# Shaping a minibinder against a SiaC family protein

The target is a SiaC family regulatory phosphoprotein domain-containing protein from Cytophagales, possibly a single domain of it. The binder has 70 residues.

Target sequence: MENFVIANQRNLTFPQVYLDVDSGKCQIAGNSYMENAPDFYRPILDWITQYIDQYQGELFWDFNLDYYNSCSKKMLIMIVKKLCNYKSSGGNAAIQWYYYPEDQTMLEDVEDLKMFTKISIKTIAHKTGRLALRMPPPNLPNINC

Starting design: NEEKKEEEKEILEEILEILVKASSNLKKAIEEALNAADEEGEEKVKEAKGDLIKAIKRAIRKIEEIIKSQ

Folding the sequences together gives this model.
């Protein structure tokens, strides 16, 4: 299977996505307010299923979102549930979630996820509001060609 | 600084797009709920209202950051 990358999007409704096969480090960053969230997120959910089936490796997920609508929230919950199910079956999974301290709605969403799941969620407060992409894209190309 | 002005303009444009989208979705949900007059329509209105409220709160935060950086 291959890495899954959505970057440098002109469509402002889509977040950046970096899912790395070699390390299991995964990131979703930016804004998510498209109308058809299932169409955008279904390939991401399929990637997780395939990664688990083929590798049974570590999955470390980084959520660095600024705005997400209700349709996106439902899909983000499905991602967290897949990671929770993986951990419950003996897999190695962890989540890191960035939030803005003044955004009580996002903090409530994350606290609800913590209570509902057994997966470790590390919450990180934004320091400057410029921490949208703290991790480099996984599997950056080493240009030898 | 011209780079700072361009970044602030892009942030303001993003704020506007999200607000317009959330407002449009709320209007659409209200129209659909009035036509169907069912509980599914009411739930869609509640969700769209919540999305608009979140967009407004985000806009305020971003604008405050821009003003503070002046």
């Amino acid at each position: 299977m291959e890495n899954f990358v959505i970057a440098n999007q002109r469509n402002l409704t889509f977040p950046q996505v970096y899912l790395d096969v070699d390390s299991g480090k995964c990131q979703i960053a930016g804004n998510s307010y498209m109308e058809n969230a299932p169409d955008f997120y279904r390939p991401i959910l399929d990637w997780i299923t395939q990664y688990i089936d083929q590798y049974q490796g570590e999955l470390f997920w980084d959520f660095n979102l600024d705005y997400y609508n209700s349709c996106s929230k439902k899909m983000l919950i499905m991602i967290v549930k897949k990671l929770c199910n993986y951990k419950s079956s003996g897999g190695n999974a962890a989540i890191q979630w960035y939030y803005y301290p003044e955004d009580q709605t996002m903090l409530e969403d994350v606290e609800d996820l913590k209570m509902f799941t057994k997966i470790s969620i590390k919450t990180i407060a934004h320091k400057t509001g410029r921490l949208a992409l703290r991790m480099p894209p996984p599997n950056l190309p080493n240009i030898n060609c | 600084n011209e780079e700072k002005k361009e970044e602030e303009k892009e942030i303001l444009e993003e704020i506007l797009e999200i607000l317009v989208k959330a407002s449009s979705n709320l209007k659409k949900a209200i129209e659909e709920a009035l036509n169907a007059a069912d509980e599914e329509g009411e739930e869609k209105v509640k969700e769209a209202k919540g999305d608009l409220i979140k967009a407004i709160k985000r806009a305020i935060r971003k604008i405050e950051e821009i003003i503070k950086s002046q």

The binder meets the target with two helices. On the first, Glu17, Ile18 and Lys21 lie against target Tyr33. On the second, Asp51, Lys54 and Ala55 follow the target's stretch from Tyr67 to Ser70, while Arg58, Arg61 and Lys62 form salt bridges with target Asp66.

All structures and binding outcomes here are computed, and none has been measured. Each design adds mutations to the best design so far, and they are kept only if predicted binding improves.

## Design 1

Assuming the binder acquires Ile11Thr, Glu17Ile and Arg58Phe, the complex with the target is predicted to be more stable. Phe58 gives up arginine's salt bridge to target Asp66 and hydrogen bond to Asn31, but lies against both residues and Tyr67, which plausibly suits an aromatic neighbor. Ile17 loses a hydrogen bond to target Tyr33 while staying in contact, and binder Glu14 gains one. Thr11 makes no lasting contact. No single mutation can take the credit, and all three are carried forward.

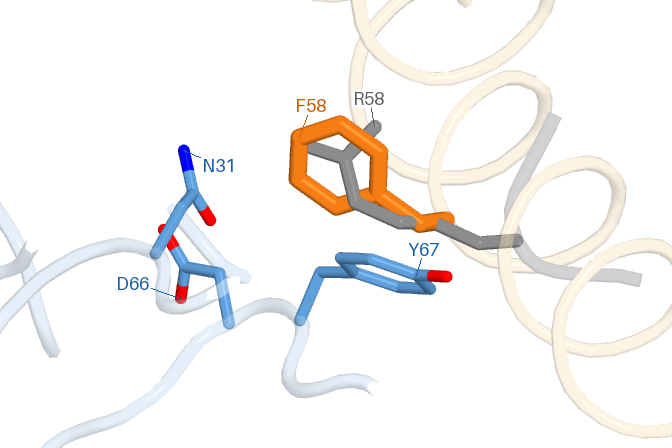
Arg58Phe beside target Asn31, Asp66 and Tyr67, with the old side chain gray, the new one orange and target residues blue. These views use one predicted model apiece and draw its polar contacts as dashes; the text follows the consensus of the predictions, so the two can differ.

## Design 2

In simulations of the complex, the Glu13Met, Glu14Ser and Lys54Tyr variant binds far less favorably than the best design so far. Ser14 loses glutamate's hydrogen bonds to target Asn31 and Tyr33. Tyr54 trades a hydrogen bond with the backbone of target Tyr68 for one with Asp103, and Met13 has no stable contact. The binder shifts, perhaps because both helices lose anchoring points.

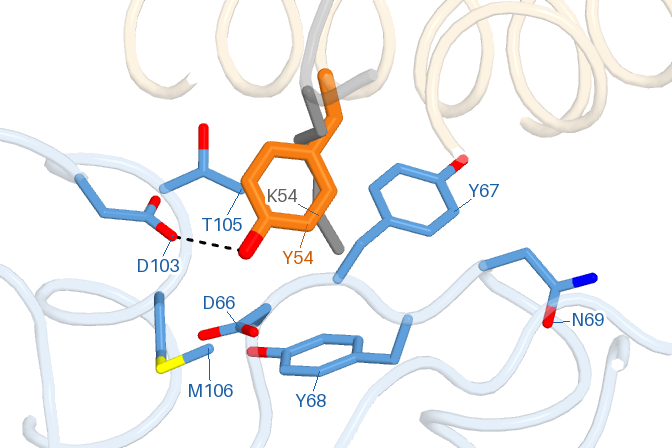
Lys54Tyr with target Tyr67, Tyr68, Asp103 and Thr105.

## Design 3

Glu10Val, Arg61Glu, Lys62Leu and Ser69Thr vs. the best design so far (predicted binding): a large advantage to the existing design. The variant cannot be placed reliably, so only the old contacts offer clues. Arg61 pairs with target Asp103, and Lys62 with Asp66. Reversing one charge and removing the other probably suits this acidic patch poorly.

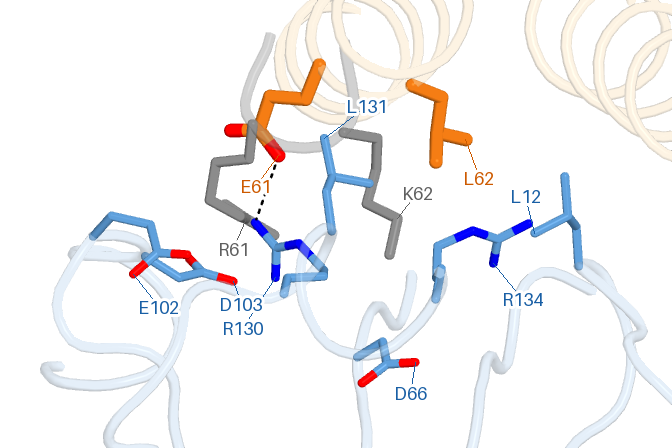
Arg61Glu and Lys62Leu near target Asp66, Glu102 and Asp103.

## Design 4

With Glu8Met, Ile18Lys and Asn25Ser, the complex is expected to be much less stable. No dependable pose emerges. Positions 8 and 25 contribute little contact, but Ile18 nestles against target Asn31, Tyr33 and Tyr67. Putting a charge between those rings is the likeliest cost.

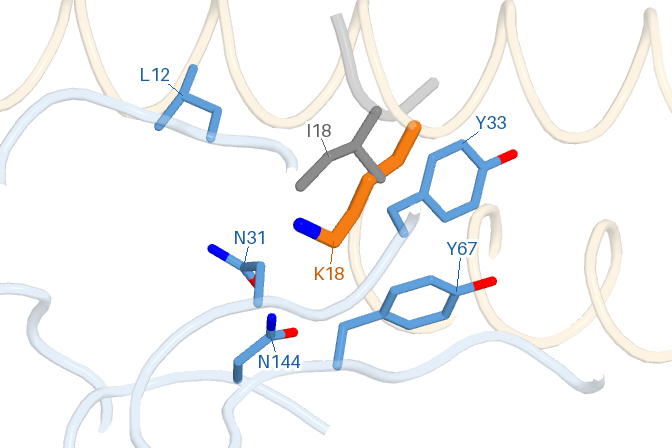
Ile18Lys with target Asn31, Tyr33 and Tyr67.

## Design 5

In simulations, the Ile18Val, Arg61Tyr and Glu65Lys variant binds far less favorably than the best design so far. Its position on the target is uncertain. Valine is one carbon smaller than isoleucine and may fill the space by the target's tyrosines less well. Tyr61 lacks the charge that Arg61 offers target Asp103.

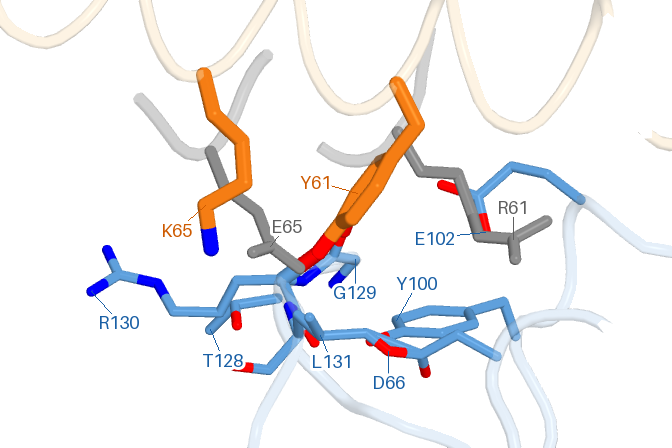
Arg61Tyr and Glu65Lys near target Asp66, Tyr100, Glu102 and Arg130.

## Design 6

Leu16Asp, Ile17Ser, Lys21Phe and Ala22Glu vs. the best design so far (predicted binding): advantage to the variant. Where Lys21 touches target Thr13 and Tyr33, Phe21 spreads across Tyr33, Met34 and Glu35. Ala22 only grazes target Tyr67, whereas Glu22 rests against it and hydrogen-bonds to both Tyr67 and Asn69. Ser17 adds a hydrogen bond to target Tyr33, and Asp16 stays out of the interface.

Together these gains apparently outweigh the loss of binder Glu14's two hydrogen bonds and Arg61's salt bridge to target Asp103. All four mutations are carried forward.

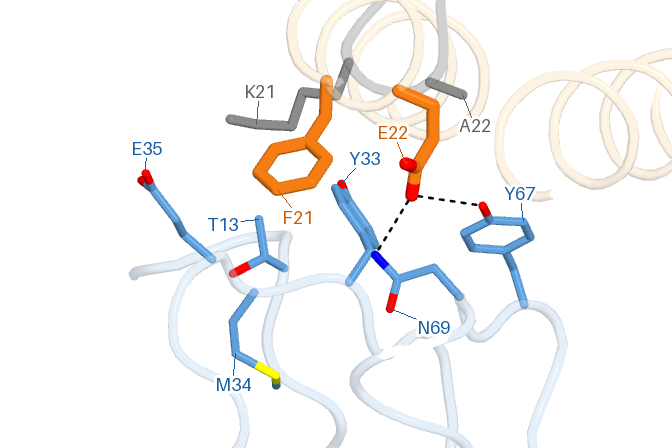
Lys21Phe and Ala22Glu with target Tyr33, Met34, Glu35, Tyr67 and Asn69.

## Design 7

Assuming the binder acquires Ser17Gly, Glu22Asp, Lys62Glu and Glu65Met, the complex is predicted to be far less stable. No reliable pose is found. Glycine has no hydroxyl for target Tyr33, and aspartate may be too short to bridge target Tyr67 and Asn69. Glu62 also puts a like charge where lysine pairs with target Asp66.

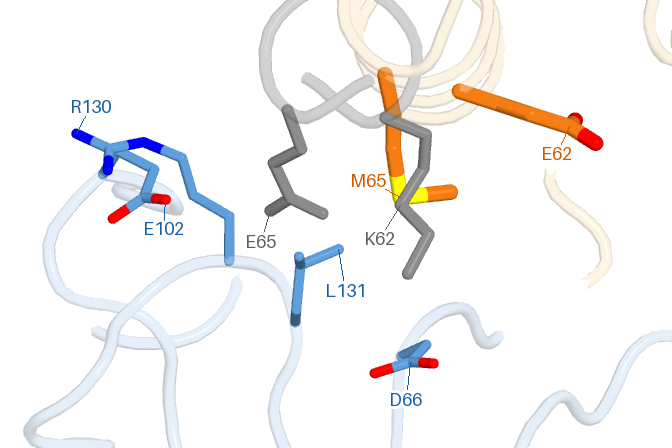
Lys62Glu and Glu65Met, overlaid on the earlier pose, near target Asp66, Glu102 and Arg130.

## Design 8

In simulations, the Glu10Trp, Ala55His, Lys57Asn and Lys68Trp variant binds much less favorably than the best design so far. Its placement is unresolved. Of the four original residues, only Ala55 sits firmly against the target, at Tyr67, so histidine may be too bulky there.

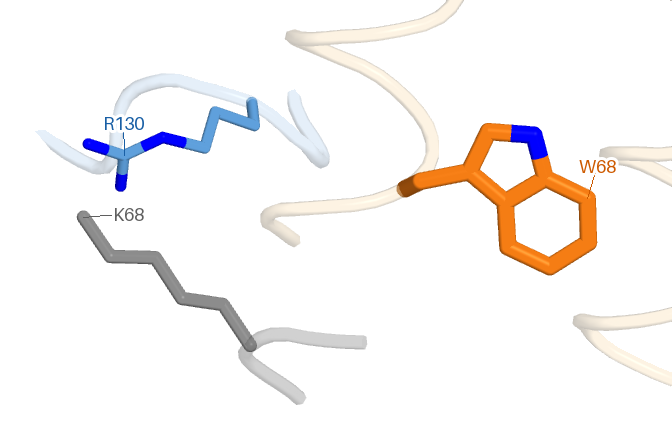
Lys68Trp, overlaid on the earlier pose, with target Arg130.

## Design 9

Asp51Gln, Lys54Tyr, Ala55Met and Phe58Tyr vs. the best design so far (predicted binding): a large advantage to the existing design. The variant has no trustworthy pose. All four original residues touch target Tyr67, and Asp51 also hydrogen-bonds to the side chain and backbone of target Ser70. Enlarging them all at once probably crowds this close fit.

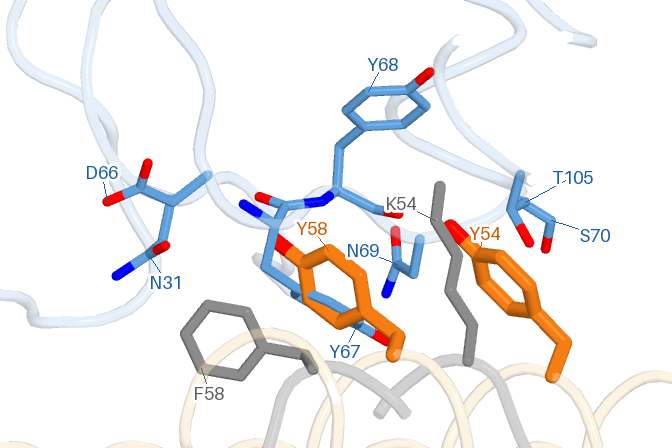
Lys54Tyr and Phe58Tyr, overlaid on the earlier pose, along target Asp66 to Ser70.

## Design 10

Given Phe21Tyr, Asp51Leu, Arg61Leu and Glu65Arg, the complex is expected to be far less stable. The binder cannot be positioned with confidence. Leucine side chains can make neither Asp51's hydrogen bonds to target Ser70 nor Arg61's to the backbone of target Asp66, a plausible explanation. The effect of the extra hydroxyl at 21 cannot be separated out.

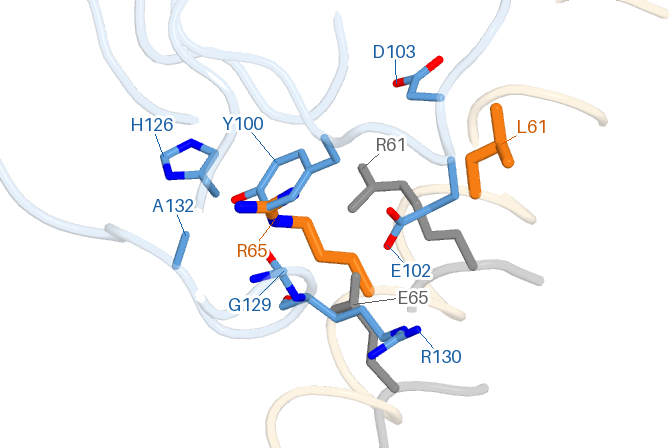
Glu65Arg and Arg61Leu, overlaid on the earlier pose, near target Tyr100, Glu102 and Arg130.

## Design 11

In simulations, the Glu7Gln, Glu10Asp, Glu14Asp and Phe58Asn variant binds far less favorably than the best design so far. No convincing pose results. Gln7 lacks the charge for glutamate's salt bridge with target Arg134, and the small, polar Asn58 probably cannot replace phenylalanine's broad contact with target Asp66 and Tyr67.

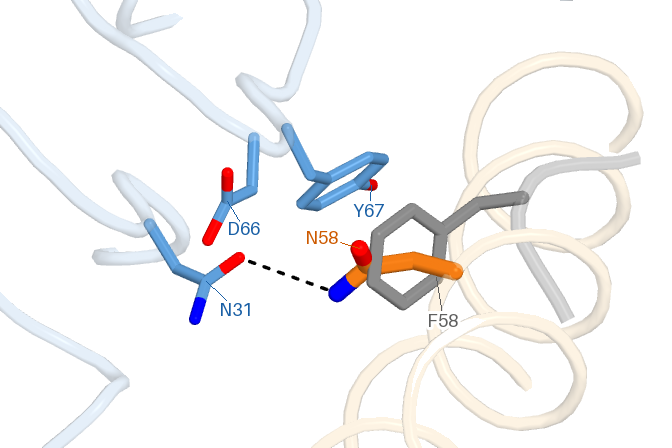
Phe58Asn with target Asn31, Asp66 and Tyr67.

## Design 12

Val20Gly, Ile60Glu and Glu65Ala vs. the best design so far (predicted binding): roughly a tie. Positions 20 and 60 make no lasting target contact before or after. Glu65 only brushes target Arg130 and Leu131, as Ala65 does Gly129. Binder Glu14 regains a hydrogen bond to target Asn31 without evident benefit. These positions seem peripheral to recognition, and the mutations are not kept.

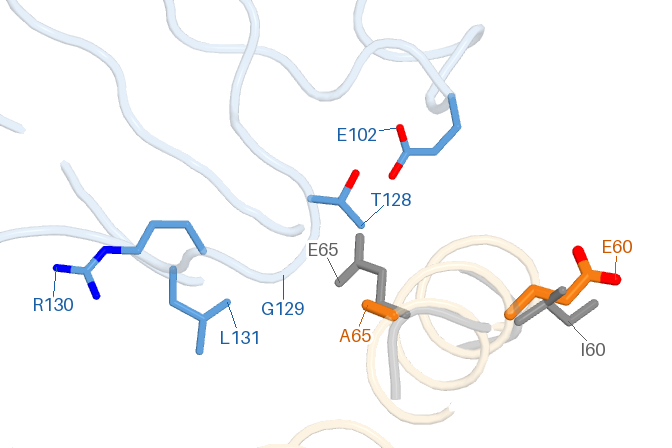
Glu65Ala and Ile60Glu with target Gly129, Arg130 and Leu131.

## Design 13

Assuming the binder acquires Glu47Gln, Phe58Ile and Arg61His, the complex is predicted to be much less stable. The binder adopts a different pose. Gln47 loses the salt bridge to target Lys74, and His61 leaves target Asp66, Tyr100 and Glu102, merely grazing Arg130. Ile58 now meets target Leu12, Tyr33 and Tyr67. The charged residues at 47 and 61 may help hold the second helix in register.

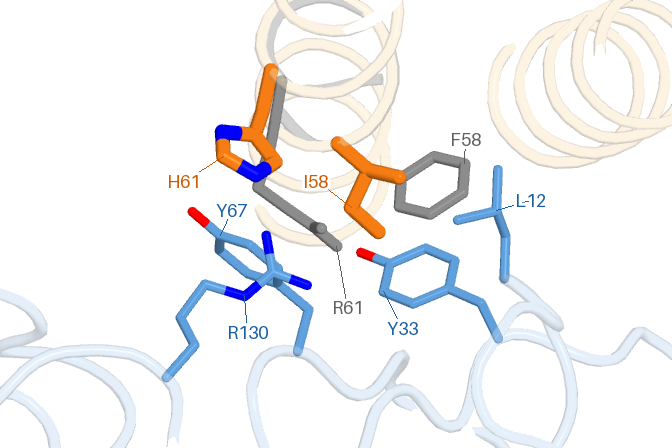
Phe58Ile and Arg61His, with the earlier binder overlaid on the new pose, near target Leu12, Tyr33, Tyr67 and Arg130.

## Design 14

In simulations, the Glu10Asp, Phe21Trp, Glu22Leu and Arg61Lys variant binds far less favorably than the best design so far. Its pose is undetermined. Leu22 cannot make glutamate's hydrogen bonds to target Tyr67 and Asn69. Tryptophan may be too large at 21, and lysine keeps the charge at 61 but lacks arginine's flat, hydrogen-bonding head.

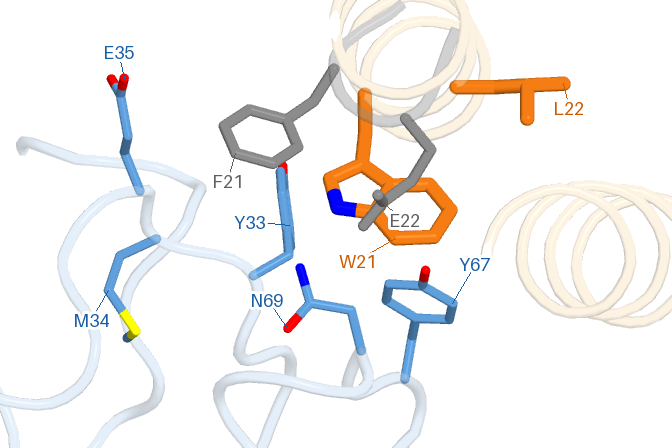
Phe21Trp and Glu22Leu, overlaid on the earlier pose, with target Tyr33, Met34, Tyr67 and Asn69.

## Design 15

Ser17Val, Glu22Tyr, Asp51His and Glu65Tyr vs. the best design so far (predicted binding): a large advantage to the existing design. The variant finds no clear placement. Rings replace both carboxylates beside target Asn69, likely disrupting the hydrogen bonds to Tyr67, Asn69 and Ser70. Val17 also lacks serine's hydroxyl for target Tyr33.

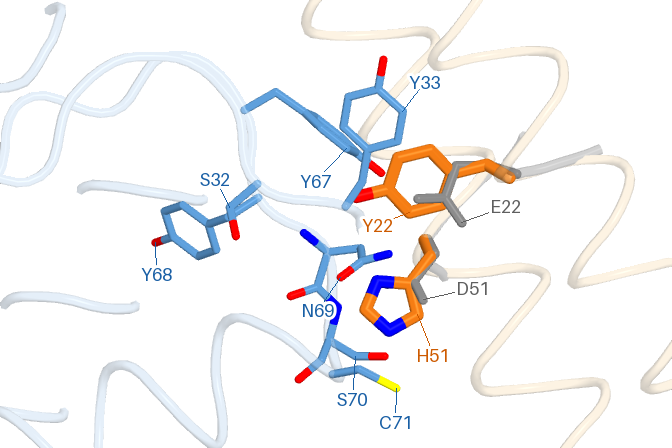
Asp51His and Glu22Tyr, overlaid on the earlier pose, with target Tyr67, Asn69 and Ser70.

## Design 16

With Glu13Met, Ser17Lys and Glu22Ala, the complex is expected to be less stable. Ala22 loses both of glutamate's hydrogen bonds and only skims target Tyr67. Lys17 bonds to the backbone of target Asn11 instead of to Tyr33, and Met13 grazes Asn11. Binder Glu7 and Glu10 gain contacts with target Arg10, and Glu14 with Asn11, but these apparently fail to compensate.

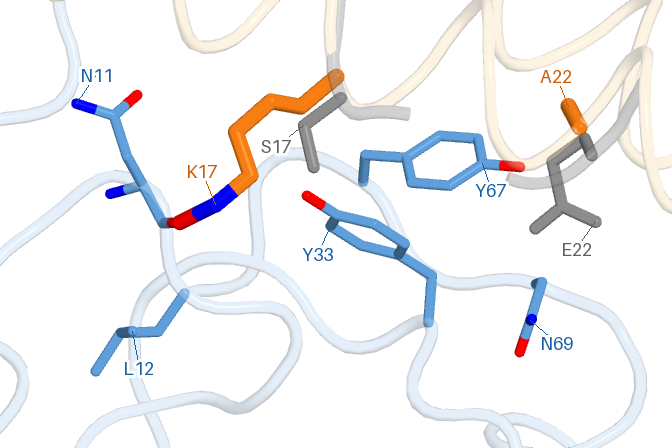
Ser17Lys and Glu22Ala with target Asn11, Tyr33, Tyr67 and Asn69.

## Design 17

In simulations, the Glu10Tyr, Ser17Asn, Phe21Met and Phe58Arg variant binds far less favorably than the best design so far. No reliable pose is obtained. Both phenylalanines go, one from beside target Tyr33 and one from beside Tyr67, and flexible chains may cover those surfaces less well. The starting design does find a pose with Arg58, so that residue alone is an incomplete explanation.

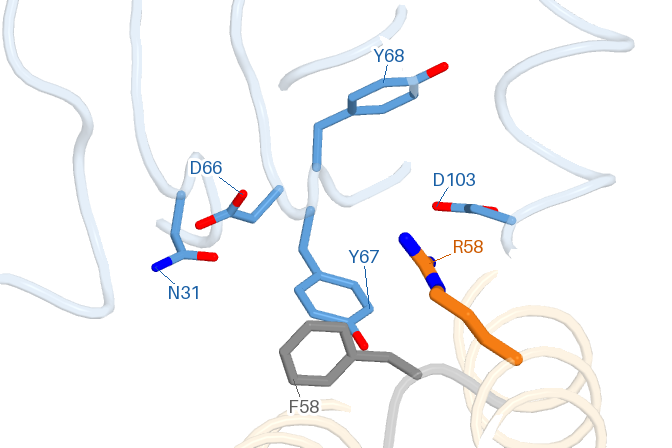
Phe58Arg with target Asn31, Asp66 and Tyr67.

## What this target wants

Design 6 is the best overall and is predicted to bind far better than the start. It carries Ile11Thr, Leu16Asp, Glu17Ser, Lys21Phe, Ala22Glu and Arg58Phe.

Final design: NEEKKEEEKETLEEIDSILVFESSNLKKAIEEALNAADEEGEEKVKEAKGDLIKAIKFAIRKIEEIIKSQ

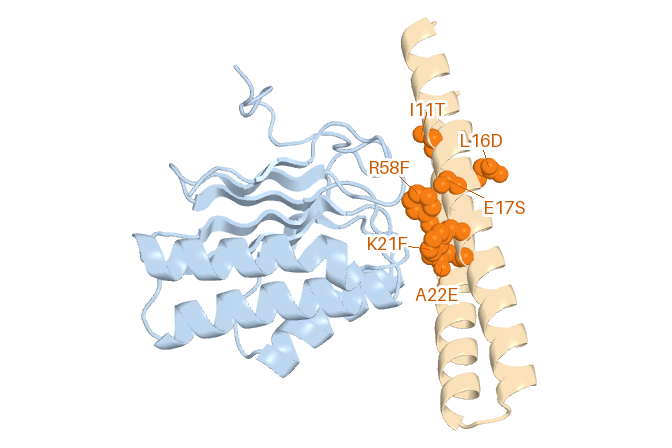
The final complex, with the target pale blue, the binder pale orange and the side chains that differ from the start as orange spheres.

Because mutations always come in groups, preferences at single positions are inferences. The predictions favor nonpolar cover for the target's Tyr33 and Tyr67: Ile18 touching both, phenylalanine at 21 and 58, and a small Ala55.

Around this center they favor polar side chains of the right reach. Ser17 bonds to target Tyr33, Glu22 to Tyr67 and Asn69, Asp51 to Ser70, and Lys54 to the backbone of Tyr68. Arg61 and Lys62 face the acidic patch at target Asp66 and Glu102. Further salt bridges join binder Glu7, Lys28 and Glu47 to target Arg134, Glu35 and Lys74, respectively.

Binder positions 20, 60 and 65 appear more forgiving. The predictions argue against charge at 18, bulk at 55, rings at 54, acids at 61 or 62, and losing the carboxylates at 22 and 51.